Stepwise mutation of a minibinder against an F5/8 type C domain-containing protein

The target is an F5/8 type C domain-containing protein from a marine sediment metagenome.

Target sequence: MPFDENLVLHDGTTITADISPTSLTRTNGSAVIDLGKTKVSGLYASLFTGEAMAEADDKMQVTIEESAAVASGWQEIARFPEVSAAQRERSLSFITSQRYIRAKIDITDDDGGGDFSLANVNILLGTSPENDVSQV

Starting binder sequence: SREAAARFFKEVLRVGGLAEERDGILEMRSPDGKTQKMDADNFTIESLRRALAFFEEYVAIEGAIDADSNETRMARMAVNVLKFMLKEAEQ

Co-folded model of the target and the binder:
Amino acid sequence: MPFDENLVLHDGTTITADISPTSLTRTNGSAVIDLGKTKVSGLYASLFTGEAMAEADDKMQVTIEESAAVASGWQEIARFPEVSAAQRERSLSFITSQRYIRAKIDITDDDGGGDFSLANVNILLGTSPENDVSQV
Amino acid sequence: SREAAARFFKEVLRVGGLAEERDGILEMRSPDGKTQKMDADNFTIESLRRALAFFEEYVAIEGAIDADSNETRMARMAVNVLKFMLKEAEQ
């Protein structure tokens, strides 16, 4: 049985603004994930971008955060390298002490001439034996 | 980057419970119990098209039951990655 029935941190919905989920209900492709208990180990997040940035100075930062509550108290526990035109896939391992997890997405659009828009951004929450590489 | 997309696709299948990998073969399973196999280490245009059709049907079946279910979302994520891989392979 899966430990969580909602394993999708972001579902590919086009990102046009910063996303900081504060609800278990999915909005703009993202939602808070309820792990159902605290101190879950062996977690990782995978980020896959299927489209290129429209502008050379567009950037996106994806951060994994934890909280004891859905609406507030979010603290960073891991962050992906900043996303620019060439990046396609990254994975992060982490340990959480809290029940709730989210992907916080922050965008930068410096030129004022065009709005940020990035389709096909996929963020997966999973568990893997590879997250435990120090065992070997 | 084709390697990165392939890795992510396999991870979606494994985490979502959409397939099992054994002896270099991915066995994908639909909600109605049908299965389809593909080479886990060599993704051809034909194998990618068949996998795409398989998961588009998965989304149609499971999405009709619950469009917001985790199974539907995971299958859609597989579709997202397969479309990217096909676009790359067909150029």

All structures here are computed, so every effect on binding is a prediction rather than a measurement.

The first step mutates binder arginine 7 to tyrosine, glutamate 11 to aspartate and lysine 87 to proline, and predicted affinity decreases sharply. Tyr7 gives up the salt bridge to target Glu89. The shorter Asp11 still hydrogen-bonds to target Tyr44 but no longer reaches Leu124, and proline may disturb helix 3. Any of these could contribute, and the starting sequence remains the working design.

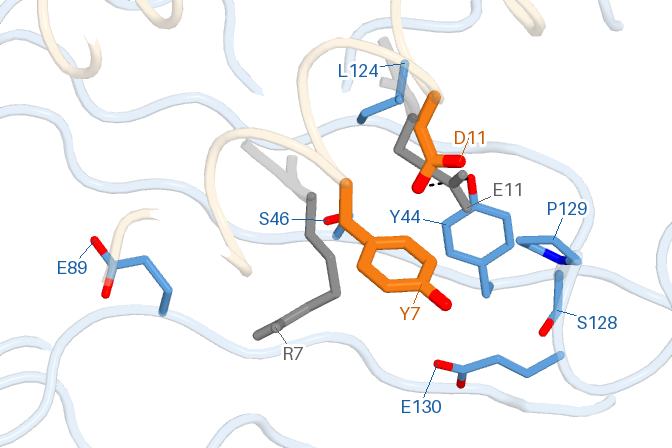
Binder glutamate 11 to aspartate and arginine 7 to tyrosine, with old side chains gray, new ones orange and target residues, including Tyr44, Glu89 and Leu124, blue. Throughout, dashed lines are the polar contacts of just the one model drawn; a bond that most other predictions lack is treated as absent in the text.

Changing phenylalanine 8 to lysine, glutamate 11 to methionine and valine 12 to glycine ranks far worse. The variant cannot be placed reliably on the target, so only the old contacts offer clues. Binder Phe8 lies against target Ser46, Phe48, Glu89, Asn122 and Leu124, a broad patch that lysine would probably cover poorly. Glycine may also loosen helix 1.

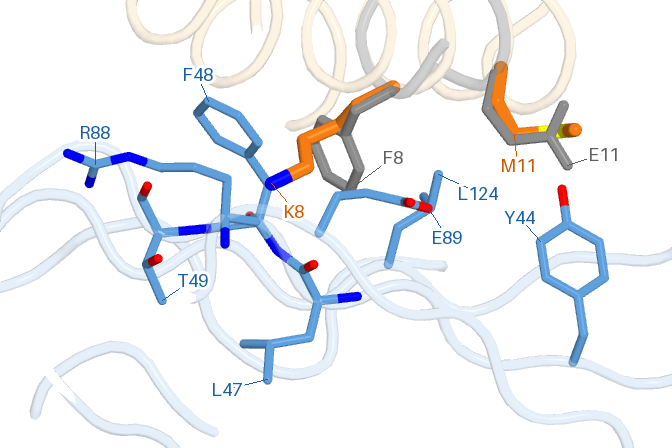
Binder phenylalanine 8 to lysine and glutamate 11 to methionine, overlaid on the working design's pose near target Tyr44, Phe48 and Leu124.

The next step combines alanine 5 to tryptophan, methionine 74 to tyrosine and phenylalanine 84 to glutamine, and is expected to hurt badly. No dependable binding arrangement emerges. In the working design, Ala5 and Phe84 both meet target Phe48, while binder Met74 rests on target Val8 and Leu124. Crowding by the new rings and loss of the old one are both plausible causes.

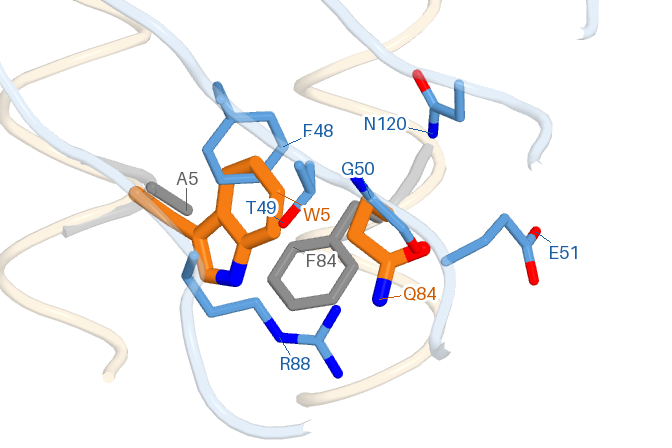
Binder phenylalanine 84 to glutamine and alanine 5 to tryptophan, overlaid on the working design's pose near target Phe48, Gly50 and Arg88.

Alanine 5 to arginine, made alone, also ranks far worse. The methyl group of binder Ala5 sits against target Phe48, and with arginine there the binder's placement becomes uncertain. This part of helix 1 probably has little tolerance for a long, charged side chain.

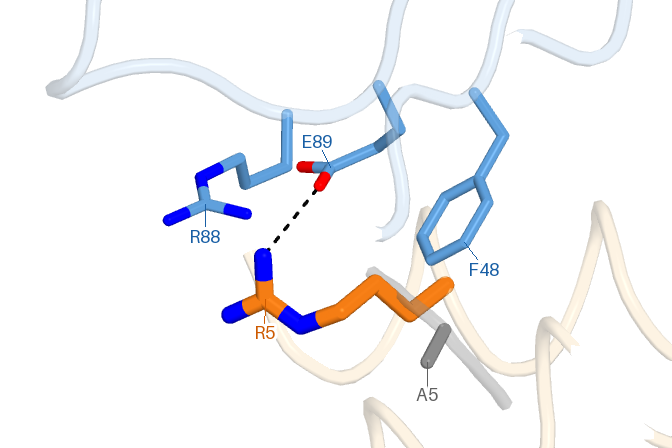
Binder alanine 5 to arginine beside target Phe48, Arg88 and Glu89.

With glutamate 11 to leucine, valine 15 to tryptophan and asparagine 80 to leucine, predicted affinity decreases. Binder Trp15 spreads over target Tyr44, Leu124, Leu125, Gly126 and Ser128. However, binder positions 11 and 14 lose their hydrogen bonds to target Tyr44, and position 80 loses its bond to target Asn122. The added nonpolar contact apparently does not repay these losses.

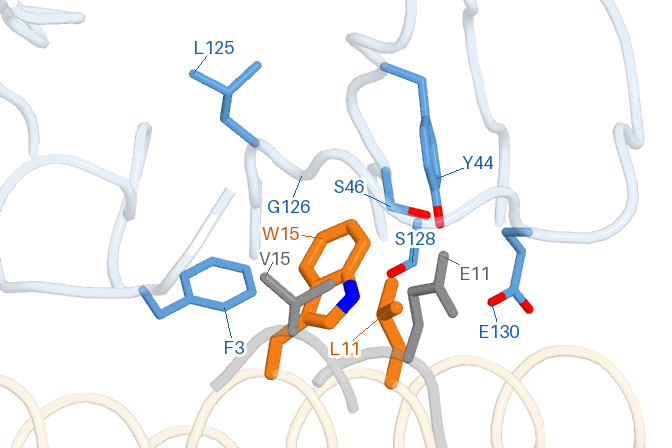
Binder valine 15 to tryptophan and glutamate 11 to leucine near target Tyr44, Leu125 and Gly126.

Mutating valine 12 to alanine, asparagine 70 to threonine and arginine 73 to asparagine ranks better. In helix 3, Thr70 hydrogen-bonds to the backbone of target Glu5 and Leu7, where asparagine only made packing contacts. Binder Asn73 stays against target Val8 while removing a positive charge near target Arg26, which now forms a salt bridge with binder Asp68. Position 12 only grazes target Leu124 either way. Better charge pairing and the new bonds are likely reasons, though their shares are unknown. All three mutations enter the working design.

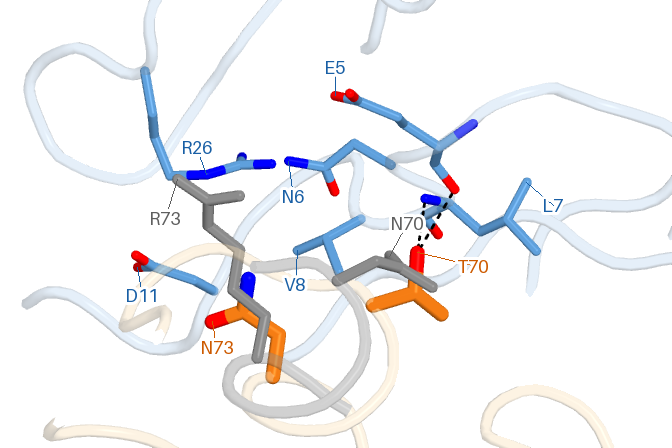
Binder asparagine 70 to threonine and arginine 73 to asparagine near target Glu5, Leu7, Val8 and Arg26.

Methionine 77 to valine increases predicted affinity. This helix 3 residue keeps its contacts with target Val8 and Asn122 and lets go of Leu124. One turn along, binder Asn80 gains a hydrogen bond to the backbone of target Asp11. The compact side chain may let the helix settle more favorably, with less flexibility to lose on binding. Val77 is carried forward.

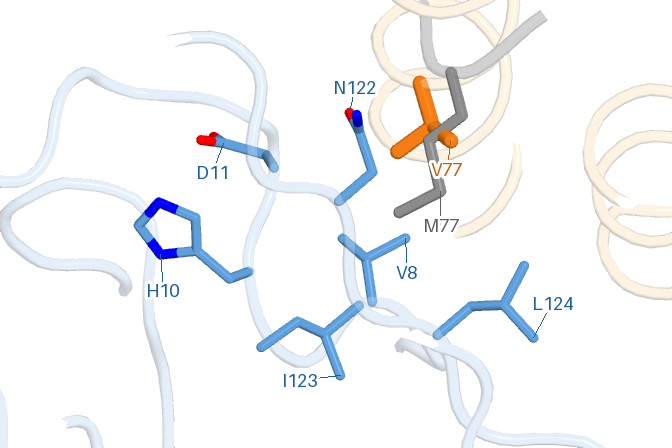
Binder methionine 77 to valine among target Val8, Asp11, Asn122 and Leu124.

Together, glutamate 11 to lysine, serine 69 to aspartate and asparagine 80 to histidine are expected to hurt greatly. The modeled complex is too uncertain to show new contacts. Binder Asn80 had hydrogen-bonded to target Asp11, Asn120 and Asn122, a network that a histidine ring may not fit. Lysine also reverses the charge of a binder residue that bonded to target Tyr44.

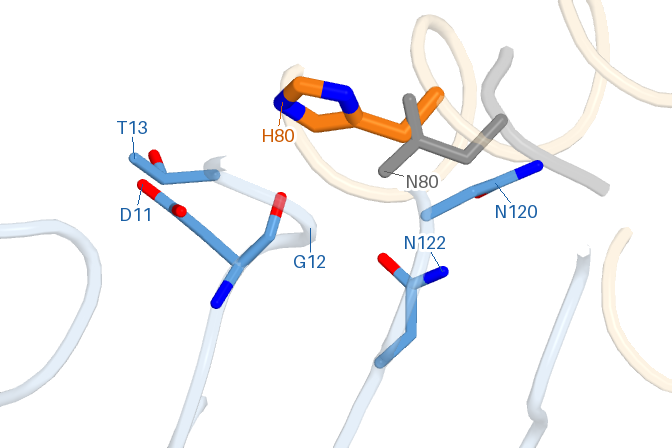
Binder asparagine 80 to histidine near target Asp11, Asn120 and Asn122.

On its own, glutamate 11 to phenylalanine ranks worse. The ring touches target Tyr44, Ser46 and Leu124 but cannot keep glutamate's hydrogen bond to Tyr44. Farther away, binder Thr70 loses its bond to the backbone of target Leu7. A polar partner for the tyrosine seems more useful here than wider packing.

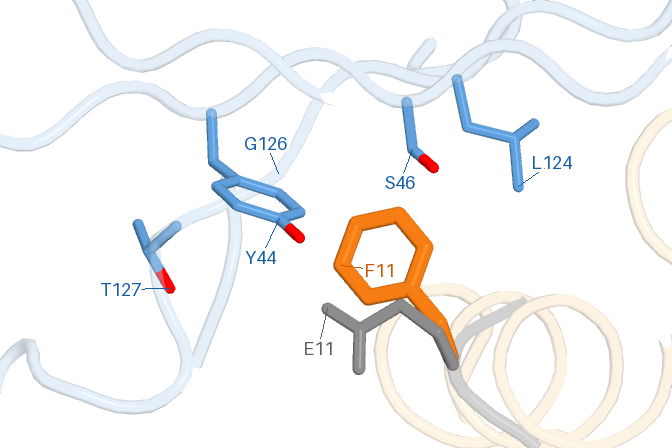
Binder glutamate 11 to phenylalanine beside target Tyr44, Ser46 and Leu124.

The following step makes threonine 70 to asparagine, asparagine 73 to arginine and methionine 74 to isoleucine, and predicted affinity decreases steeply. Binder Arg73 again puts positive charge near target Arg26, and the salt bridge from binder Asp68 disappears. Ile74 reaches target Val8 but not Leu7 or Leu124, which methionine also covered. Since Asn70 still bonds to the target backbone, repulsion and lost packing are the likelier causes.

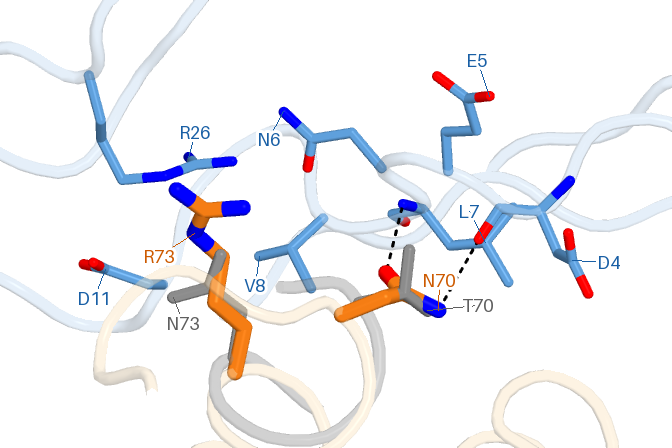
Binder threonine 70 to asparagine and asparagine 73 to arginine near target Asp4, Leu7, Val8 and Arg26.

Valine 81 to threonine ranks far worse. Both side chains rest against target Phe48, so the contacts alone do not explain the drop. Threonine has nearly valine's shape but swaps a methyl for a hydroxyl, and burying that polar group against an aromatic ring may be costly.

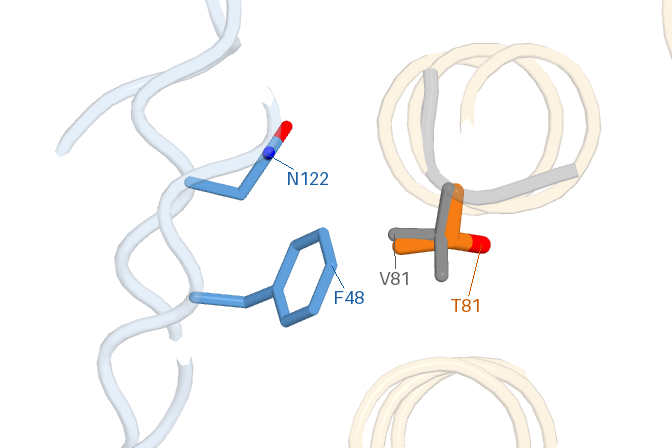
Binder valine 81 to threonine beside target Phe48 and Asn122.

Serine 1 to aspartate, alanine 4 to glycine and asparagine 80 to tyrosine bring a large decrease in predicted affinity. The binder finds no convincing position. Its Ser1 and Ala4 had only brushed the target, which casts suspicion on a bulky tyrosine in the hydrogen-bonded site of Asn80. Glycine could also weaken helix 1, however, and this step does not separate the effects.

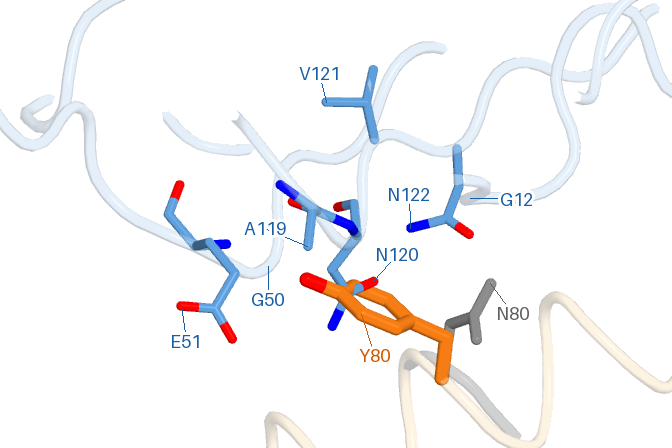
Binder asparagine 80 to tyrosine, overlaid on the working design's pose near target Gly12, Asn120 and Asn122.

A variant with alanine 5 to serine, glutamate 11 to glutamine and phenylalanine 84 to isoleucine ranks much worse. Its bound geometry is unresolved. Serine brings a hydroxyl to where alanine met target Phe48, and isoleucine removes the ring that spanned target Phe48, Gly50 and Arg88. Even modest substitutions may add up when they surround the same hydrophobic residue.

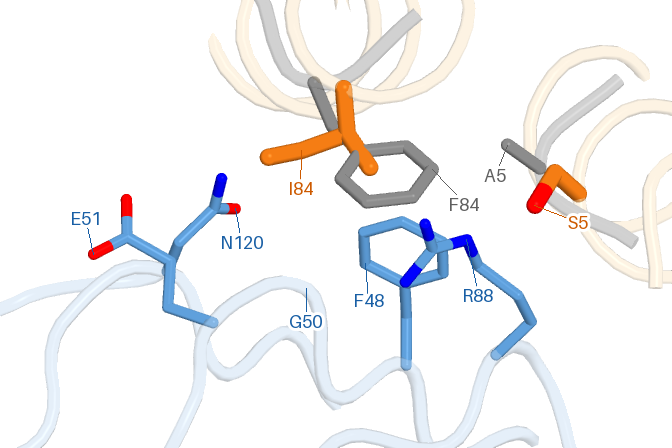
Binder phenylalanine 84 to isoleucine and alanine 5 to serine near target Phe48, Gly50 and Arg88.

Changing alanine 12 to valine, threonine 70 to asparagine and valine 77 to methionine restores three starting residues and is expected to hurt. Binder Asn70 bonds to the backbone of target Leu7, whereas threonine also bonded to Glu5 and Asn6. Binder Met77 extends to target Ile123 and Leu124, but Met74 loses touch with target Leu7. The result agrees with the earlier preference for valine at 77, although the other mutations may contribute.

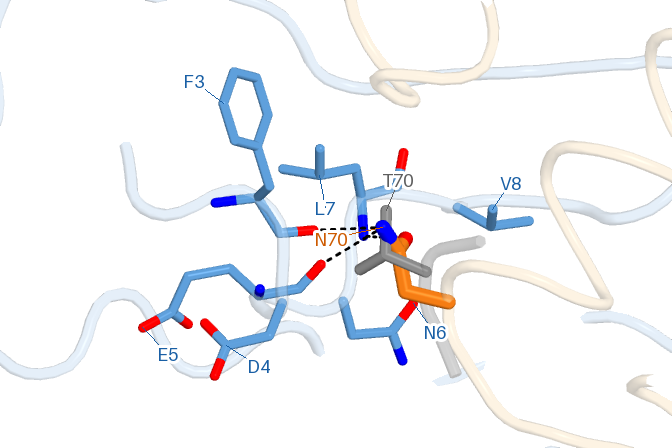
Binder threonine 70 to asparagine alongside target Glu5, Asn6 and Leu7.

Valine 77 to isoleucine leaves predicted affinity essentially unchanged. Isoleucine meets the same target residues, Val8 and Asn122, suggesting that the site accepts either branched side chain and gains nothing from the extra carbon. The working design keeps valine.

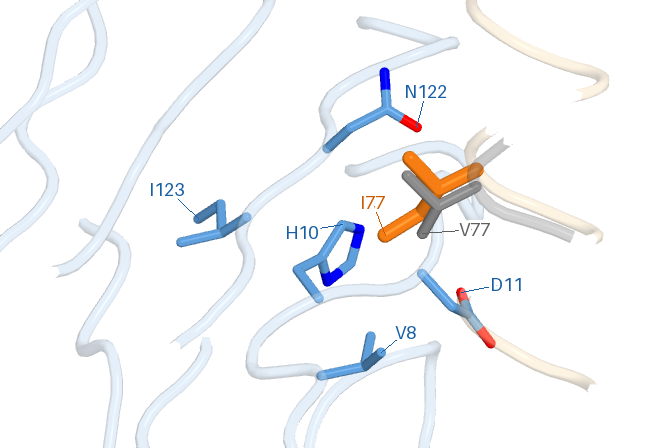
Binder valine 77 to isoleucine near target Val8, His10 and Asn122.

Mutating arginine 14 to valine ranks worse. From helix 1, arginine hydrogen-bonds to target Tyr44 and the backbone of Thr127, while valine makes no lasting contact. It lacks both the reach and the donor groups for those bonds, which probably accounts for the decline.

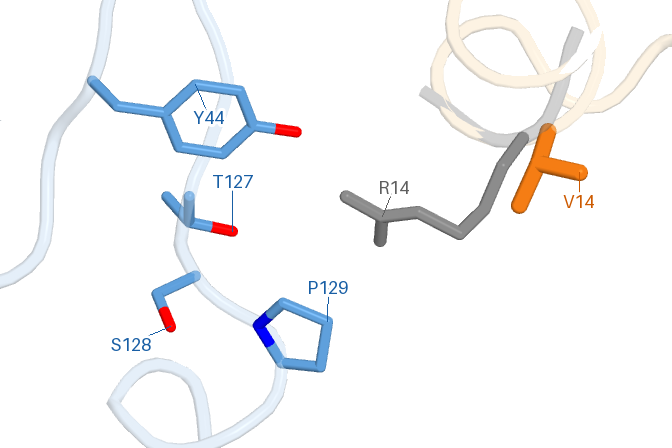
Binder arginine 14 to valine beside target Tyr44 and Thr127.

With glutamate 11 to glutamine alone, predicted affinity decreases. Glutamine is similar in size but neutral, and it hydrogen-bonds to target Ser46 instead of Tyr44. Binder Phe8 also loses contact with target Glu89. As with phenylalanine at position 11, the lower ranking accompanies loss of the Tyr44 bond, strengthening the inference that it matters.

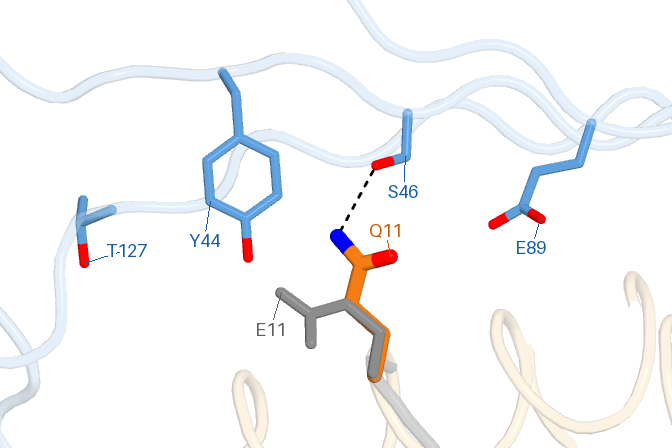
Binder glutamate 11 to glutamine near target Tyr44, Ser46 and Glu89.

Combining alanine 12 to isoleucine, arginine 14 to tyrosine and serine 69 to glutamine is expected to hurt severely. Binder Ile12 gains packing against target Leu124, but neither Tyr14 nor Gln69 engages the target consistently. Arginine's hydrogen bonds are gone, as is the salt bridge between binder Asp68 and target Arg26. These polar losses appear to outweigh the new packing.

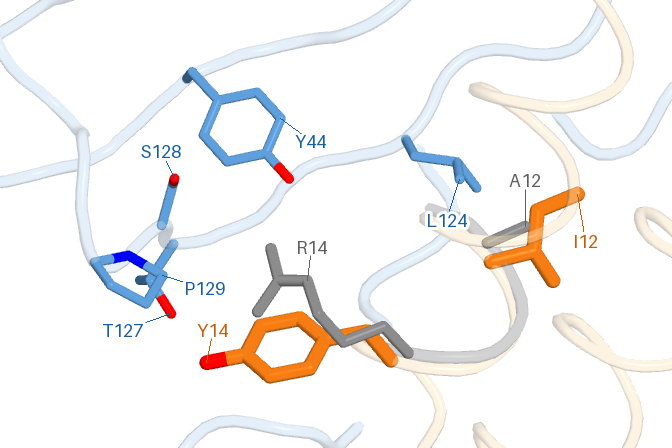
Binder arginine 14 to tyrosine and alanine 12 to isoleucine near target Tyr44, Leu124 and Thr127.

A step with serine 1 to alanine, phenylalanine 8 to alanine and phenylalanine 84 to leucine ranks far worse. It yields no trustworthy model of the complex. Both binder rings that lay against target Phe48 are removed, probably hollowing out the hydrophobic center of the interface, though neither loss is tested alone.

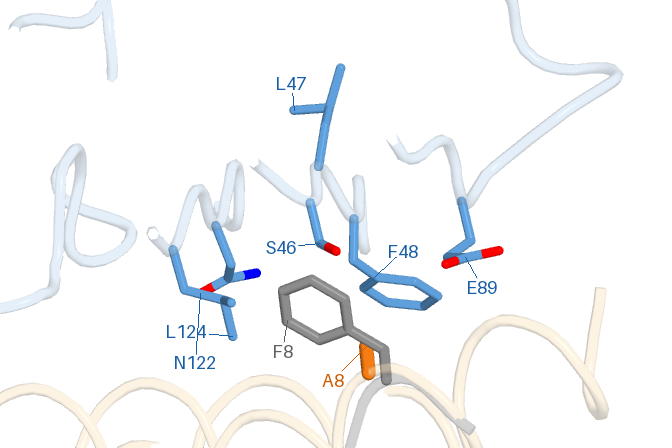
Binder phenylalanine 8 to alanine, overlaid on the working design's pose near target Ser46, Phe48, Asn122 and Leu124.

The best design overall carries valine 12 to alanine, asparagine 70 to threonine, arginine 73 to asparagine and methionine 77 to valine. It ranks far better than the start, and its interface is predicted with confidence.

Final binder sequence: SREAAARFFKEALRVGGLAEERDGILEMRSPDGKTQKMDADNFTIESLRRALAFFEEYVAIEGAIDADSTETNMARVAVNVLKFMLKEAEQ

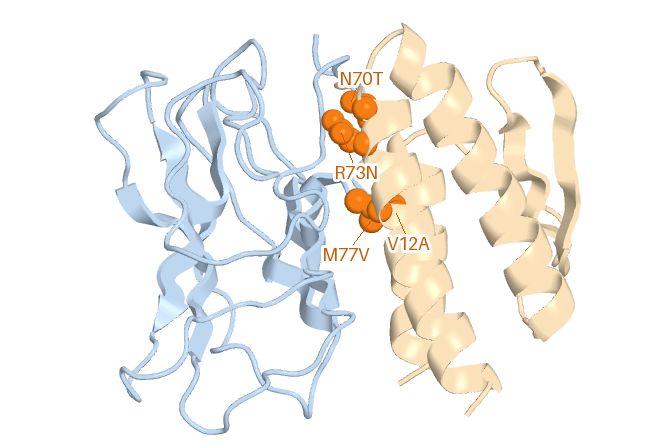
The whole final complex, with the target pale blue, the binder pale orange and side chains that differ from the start as orange spheres.

The predictions favor a binder whose helices 1 and 3 cover the target's strands around Phe48 and Leu124 with closely fitted nonpolar side chains. On the binder, that means a small alanine at 5, aromatic rings at 8 and 84, methionine at 74, valine or isoleucine at 77 and valine at 81. Single mutations support the choices at 5, 77 and 81, while the others rest on contacts and combined changes.

Around this center, the predictions favor specific polar partners. Binder Glu11 and Arg14 hydrogen-bond to target Tyr44, binder Arg7 pairs with target Glu89, and binder Asn80 links target Asp11, Asn120 and Asn122. Threonine at binder position 70 suits the backbone of the target loop from Glu5 to Leu7, and a neutral residue at 73 appears to leave target Arg26 free to pair with binder Asp68.

The changes to avoid, by the same predictions, are positive charge near target Arg26, polar or oversized side chains against target Phe48, and hydrophobic replacements for the hydrogen-bonding residues at binder positions 11, 14 and probably 80. On this surface, touching more of the target is not expected to make up for losing a well-placed hydrogen bond.